Side-chain swaps in a minibinder for yeast ribosomal protein eS27A

The site addressed here, on the small ribosomal subunit protein eS27A of Saccharomyces cerevisiae, mixes two kinds of chemistry. Its strands display aromatic and other nonpolar side chains, while the adjoining loops carry polar and charged groups. A binder has to cover the first kind without leaving the second cut off from water or other partners.

Target sequence: MVLVQDLLHPTAASEARKHKLKTLVQGPRSYFLDVKCPGCLNITTVFSHAQTAVTCESCSTILCTPTGGKAKLSEGTSFRRK

Starting minibinder, 93 residues: SSYAYNAVVDFARDVKEYDPEALDEMVEFADWARRNPKTASKGDLLAELRVTKEDTPGVSDDLFDRAIDALRGSSKDDTLDAFSDATYYVKNN

Modelled complex:
């Protein structure tokens, strides 16, 4: 026989509150990238989860393409996370 | 629309309660979208909300769904305005 009743009553309330605080994912995982076009010097600030293809305004080079999550940067692009 | 604004307020309040850093990322998105109107899209906003919900699993699914549905039904400019206004309101109150 195990004395777990105290754990069930006060712990259940405490665990619910802790779950609210502890099940929160560590910080938001979205961010912005400054992406430099390989064909010109223009820098475009791109959302990490861009849902449309982002093209350079000057030369129409595709800078990134959407996925089901984080956008994929075009090969050869330079970038800096902000 | 007032419905979209209120739906985002309700969602953002839950987000703020569970993880203020996640609300700060919503604010950062609003700032970015305002500064980059030609690059920002309505799809980007909906993706930001999905990431926020994934990062705050304790936030109500119903509030998330209502915010998404309300924003999906509006023009890009109306959608971004409602999101920004609601997010800034919750951040400041």
């Amino acid at each position: 026989m195990v004395l777990v009743q105290d754990l069930l009553h006060p712990t259940a309330a405490s665990e619910a509150r802790k779950h609210k605080l502890k099940t929160l994912v560590q910080g938001p995982r979205s961010y912005f990238l400054d992406v430099k076009c390989p064909g010109c010097l223009n820098i475009t600030t791109v959302f990490s989860h861009a849902q449309t293809a982002v093209t350079c305004e000057s030369c129409s080079t595709i800078l990134c393409t959407p996925t089901g999550g984080k956008a994929k940067l075009s090969e050869g692009t330079s970038f800096r996370r902000k | 629309s007032s419905y979209a604004y209120n739906a985002v307020v309700d969602f953002a309040r839950d987000v703020k309660e569970y993880d203020p850093e996640a609300l700060d990322e919503m604010v950062e998105f609003a700032d970015w979208a305002r500064r980059n109107p030609k690059t920002a899209s309505k799809g980007d906003l909906l993706a930001e909300l999905r990431v926020t919900k994934e990062d705050t699993p304790g936030v109500s699914d119903d509030l998330f769904d209502r915010a998404i549905d309300a924003l999906r039904g509006s023009s890009k400019d109306d959608t971004l305005d409602a999101f920004s206004d609601a997010t800034y309101y919750v951040k400041n109150n």

All structures and outcomes described here come from a structure prediction model, and real binding may differ.

In the starting complex, helix 2 of the binder lays Phe29 and Trp32 against target Phe32 and Phe47. Helix 3 meets target Phe47 and the nearby loops through Asp44, Ala47, Glu48 and Val51. Between the helices, binder Lys38 pairs with target Glu57, and binder Thr39 rests on target Val54. Each mutant is made from, and compared with, the best design so far, called the template. At first this is the starting design.

The W32I mutant, altered in helix 2, is expected to be a much weaker binder. In the template, Trp32 lies against target Phe32, Thr45 and Phe47 and forms a hydrogen bond to the Thr45 backbone. With isoleucine, the model finds no reliable arrangement of the complex. Isoleucine is nonpolar but has neither a broad ring nor a side-chain hydrogen bond donor, so hydrophobicity alone appears insufficient here.

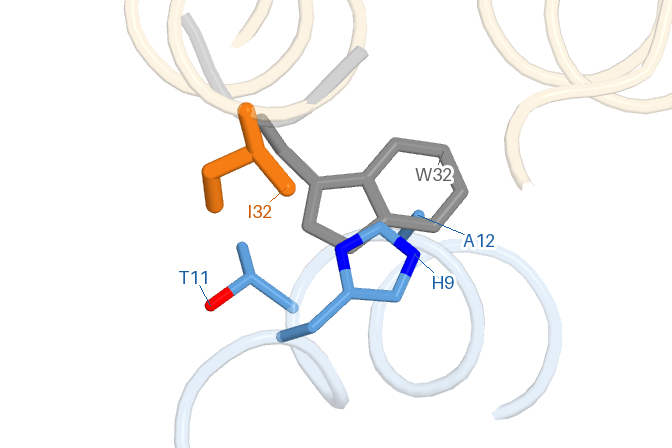
The W32I swap with target His9, Thr11 and Ala12, showing the old side chain in gray, the new one in orange and target residues in blue. Throughout, dashed lines are the polar contacts of just the one model drawn; the text counts only contacts that most of the models share.

E28F, a turn earlier on the same helix, gives what is expected to be a weaker binder. Glu28 leans on target Phe32, but the phenylalanine mutant cannot be placed with confidence. Although aromatic rings often pair well, an aromatic neighbor on the target does not seem enough to make a ring suitable at this position.

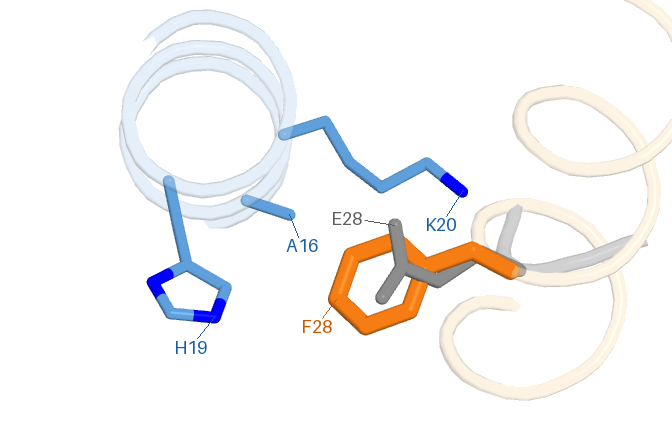
The E28F swap, drawn with target Ala16, His19 and Lys20.

With D55W in helix 3, a far weaker binder is expected. Asp55 only grazes the target loop at Gly27, Pro28 and Arg29, and tryptophan leaves the binding mode uncertain. The swap removes a negative charge near an arginine and adds considerable bulk, and either change could be responsible.

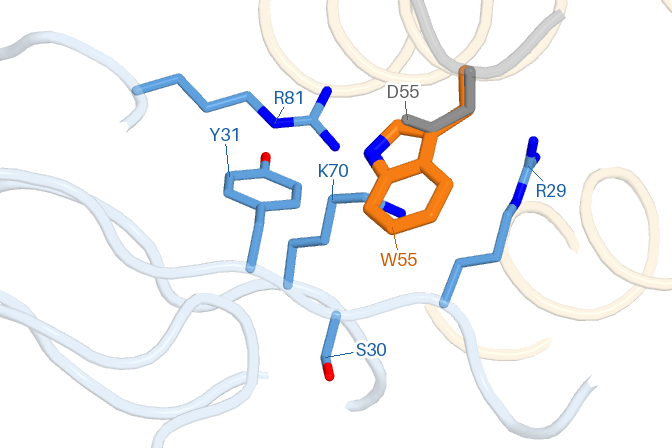
The D55W swap, shown with target Arg29, Ser30, Tyr31, Lys70 and Arg81.

D55E is expected to bind about as well as the template, which therefore keeps Asp55. The longer glutamate goes beyond the aspartate's light touch to rest against target Leu21 and Arg29. Elsewhere, binder Glu17 gains a salt bridge to target Lys18, and binder Tyr18 contacts target Arg17 and hydrogen bonds to its backbone. Either acid seems acceptable here, and the added contacts bring no clear predicted benefit.

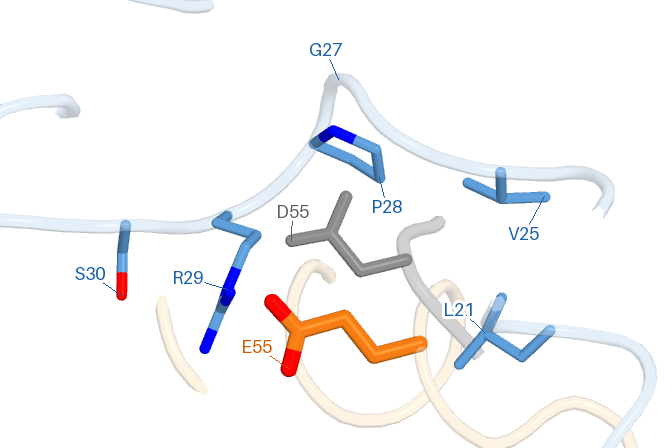
The D55E swap with target Leu21, Val25 and Gly27 through Ser30.

Swapping in tyrosine a turn earlier, V51Y, is expected to make a weaker binder. Val51 sits against target Arg29 and His49, whereas the mutant has no dependable placement. A compact side chain may fit between these loop residues in a way that a long phenolic one cannot.

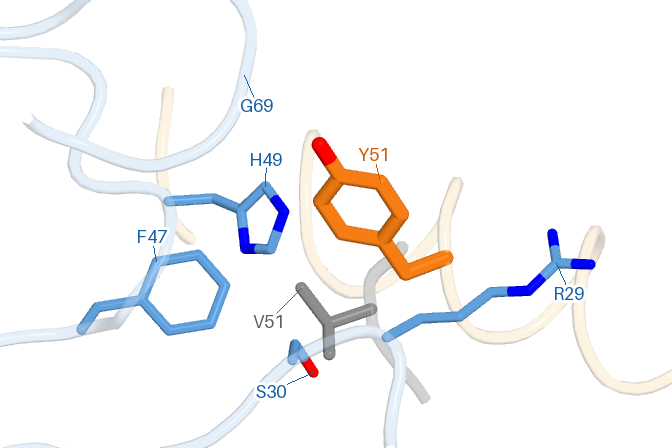
The V51Y swap with target Arg29, Ser30, Phe47, His49 and Gly69.

For A47L, also in helix 3, the expectation is a much weaker binder. The methyl group of Ala47 touches target Gln51, and with leucine the model no longer settles on a complex. The helix probably passes too close to the target here to accept a larger, branched group.

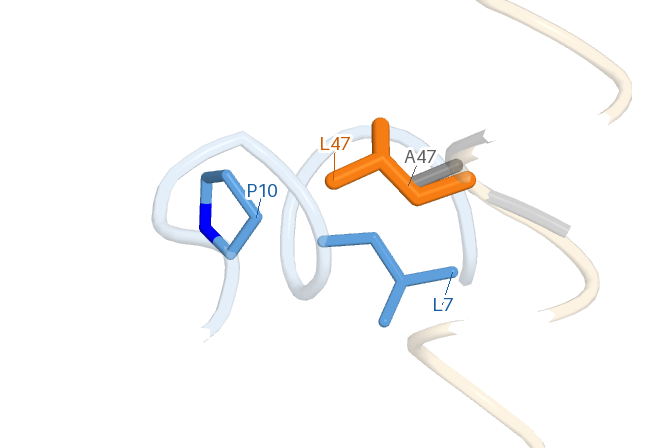
The A47L swap, drawn with target Leu7 and Pro10.

The F29W mutant is expected to be a weaker binder than the template. From helix 2, Phe29 meets the rings of target Phe32 and Phe47, while no trustworthy contacts can be assigned to the tryptophan. Since the swap preserves aromatic character, the size or shape of the ring is likely to matter.

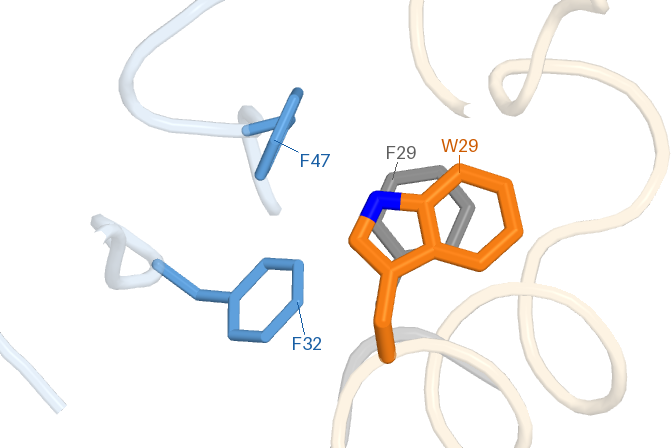
The F29W swap with target Phe32 and Phe47.

D44S, in helix 3, is expected to weaken the binder. Asp44 lies against target Phe47 and hydrogen bonds to the backbone of target Gln51, and the serine mutant's position on the target is unresolved. Serine can also form hydrogen bonds, but it is shorter and uncharged, and may not reach the same partner.

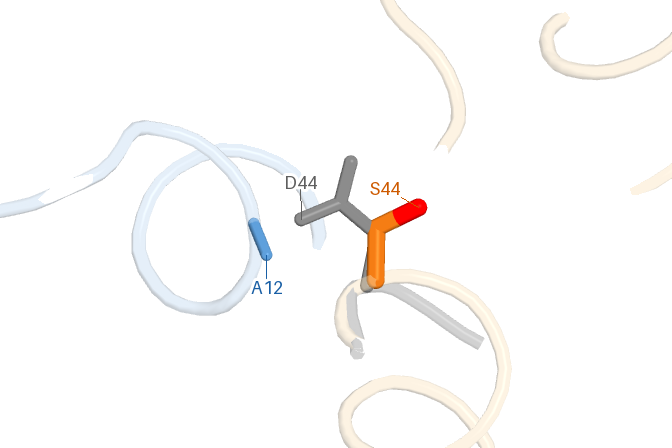
The D44S swap, shown with target Ala12.

The D55Q swap yields a design expected to be a weaker binder. The aspartate's glancing contact with target Gly27, Pro28 and Arg29 gives way to a poorly defined complex. Glutamine is about the size of the tolerated glutamate but is neutral, which suggests that negative charge near target Arg29 is what this position supplies.

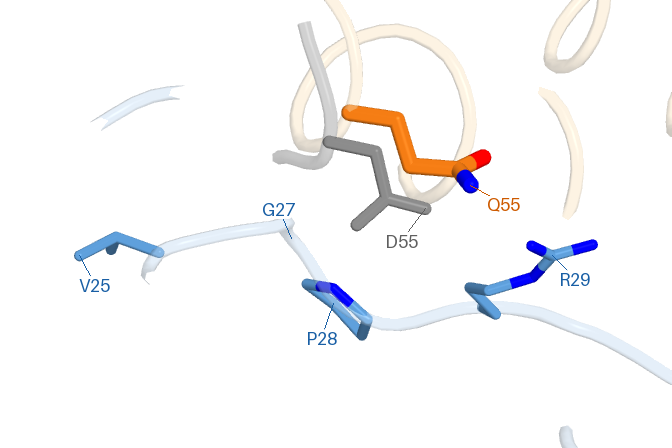
The D55Q swap with target Val25, Gly27, Pro28 and Arg29.

G43S, early in helix 3, is expected to produce a much weaker binder. Gly43 only brushes target Gln51, yet the serine mutant cannot be docked convincingly. So light a contact does not explain so large a loss, though there may be no room for a side chain here.

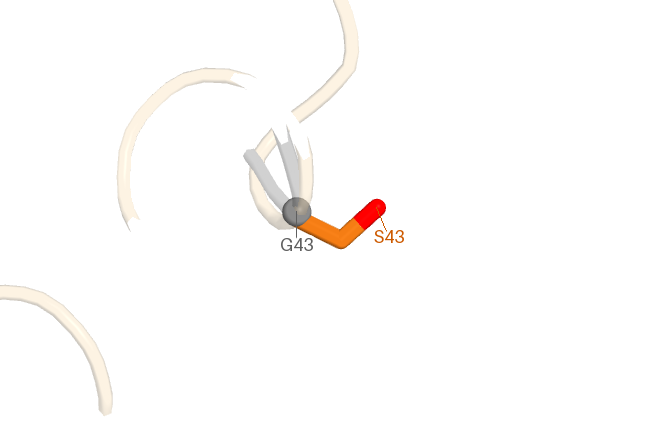
The G43S swap, with no target residue near enough to be drawn.

The E21M mutant, changed in helix 2, is expected to be a stronger binder and becomes the template. Neither glutamate nor methionine keeps a steady contact with the target, so the interface does not account for the gain. An indirect effect is possible, since methionine suits helices and the swap removes a charge from an acidic stretch of the binder.

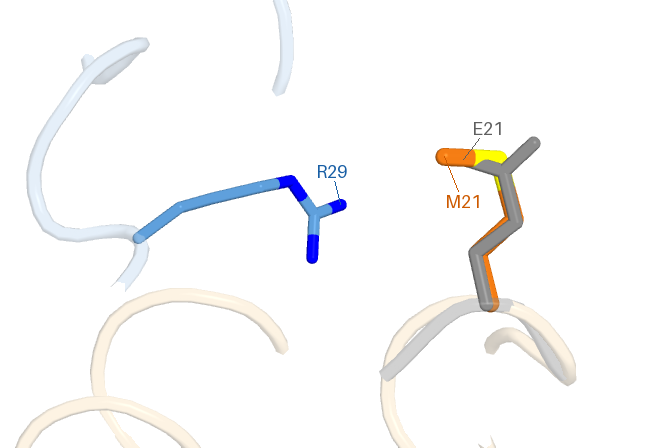
The E21M swap, drawn with target Arg29.

Added to this template, E28R is expected to give a stronger binder, and it is carried forward with Met21. Glu28 rests on target Phe32, whereas arginine only skims that ring, so closer packing is not the explanation. Arginine may instead improve the charge balance of the acidic helix while remaining well solvated at the edge of the interface, which the earlier phenylalanine could not do.

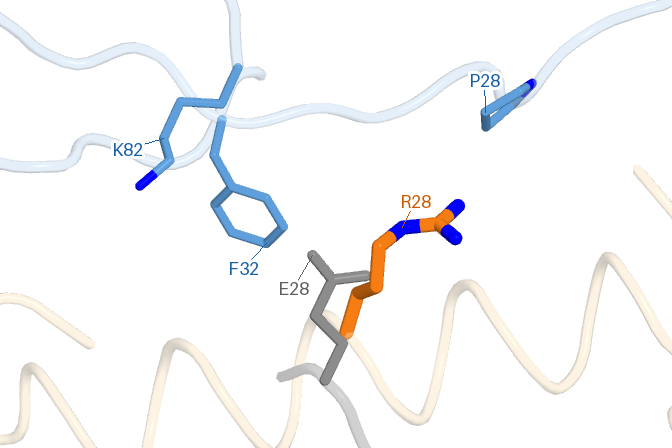
The E28R swap with target Pro28, Phe32 and Lys82.

With G43R, the design is expected to be a far weaker binder, and glycine stays. The faint contact of Gly43 with target Gln51 is replaced by an uncertain binding mode. Small serine and large arginine both fare badly, which points to a need for glycine itself, perhaps for close approach or for its backbone freedom.

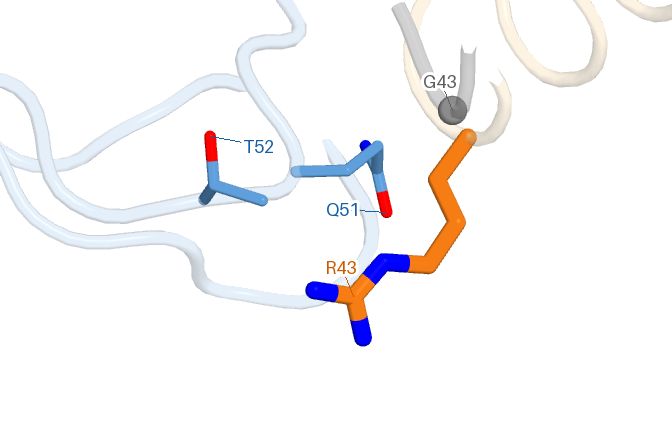
The G43R swap with target Gln51 and Thr52.

R28M is expected to be a weaker binder than the arginine template. Methionine, like arginine, makes only slight contact with target Phe32. Elsewhere, binder Tyr18 now meets target Leu24, while target Arg29 gains a salt bridge with binder Asp19 and a contact with binder Glu25. These additions do not explain the loss. Taken with the phenylalanine mutant, the result suggests that position 28 prefers a positive, polar side chain to a nonpolar one.

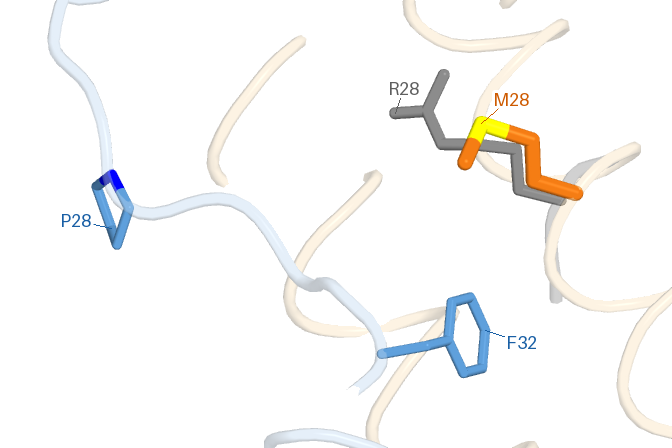
The R28M swap with target Pro28 and Phe32.

From E48S, in helix 3, a stronger binder is expected, and the swap is kept. Glu48 forms a hydrogen bond to target Ser30, and serine gives this up to sit against target Phe47. Binder Trp32 also gains contact with target Val46. A small, neutral residue may let the helices settle onto the strands without holding a charge beside a nonpolar surface.

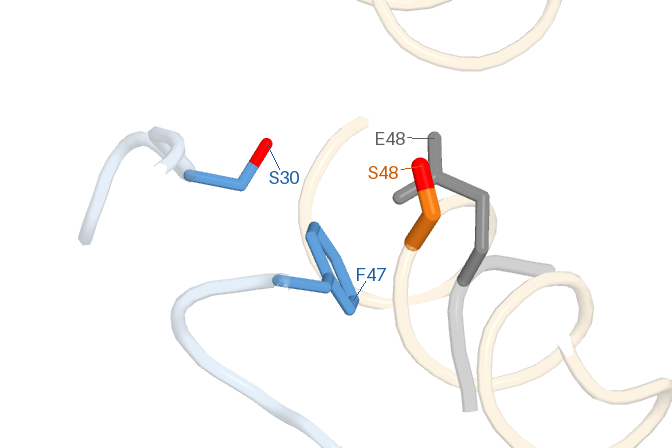
The E48S swap with target Ser30 and Phe47.

The best design of the series combines E21M, E28R and E48S. It is expected to be a much stronger binder than the starting design, although its interface is predicted with only moderate confidence.

Final sequence: SSYAYNAVVDFARDVKEYDPMALDEMVRFADWARRNPKTASKGDLLASLRVTKEDTPGVSDDLFDRAIDALRGSSKDDTLDAFSDATYYVKNN

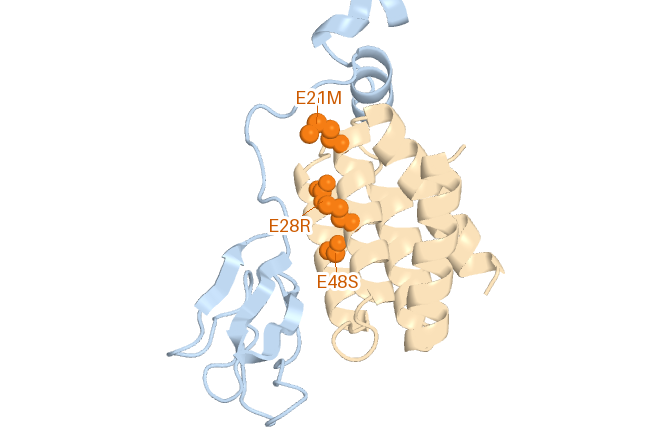
The whole final complex, with the target in pale blue, the binder in pale orange and the side chains changed by E21M, E28R and E48S as orange spheres.

The predictions favor a binder that covers target Phe32 and Phe47 with aromatic residues from helix 2: phenylalanine at position 29 and tryptophan at 32, the latter also hydrogen bonding to the backbone of target Thr45. On helix 3 they favor small residues, namely Gly43, Ala47, Ser48 and Val51, together with Asp44 to reach the backbone of target Gln51. Acidic groups suit target Arg29, which in the final model forms salt bridges with binder Glu25 and Asp55, and glutamate does about as well as aspartate at 55. Methionine at binder position 21 and arginine at 28 are preferred despite little or no target contact.

The changes that the predictions disfavor are added bulk at binder positions 29, 43, 47 and 51, loss of the indole at 32, loss of the acid at 44 or 55, and a nonpolar side chain at 28.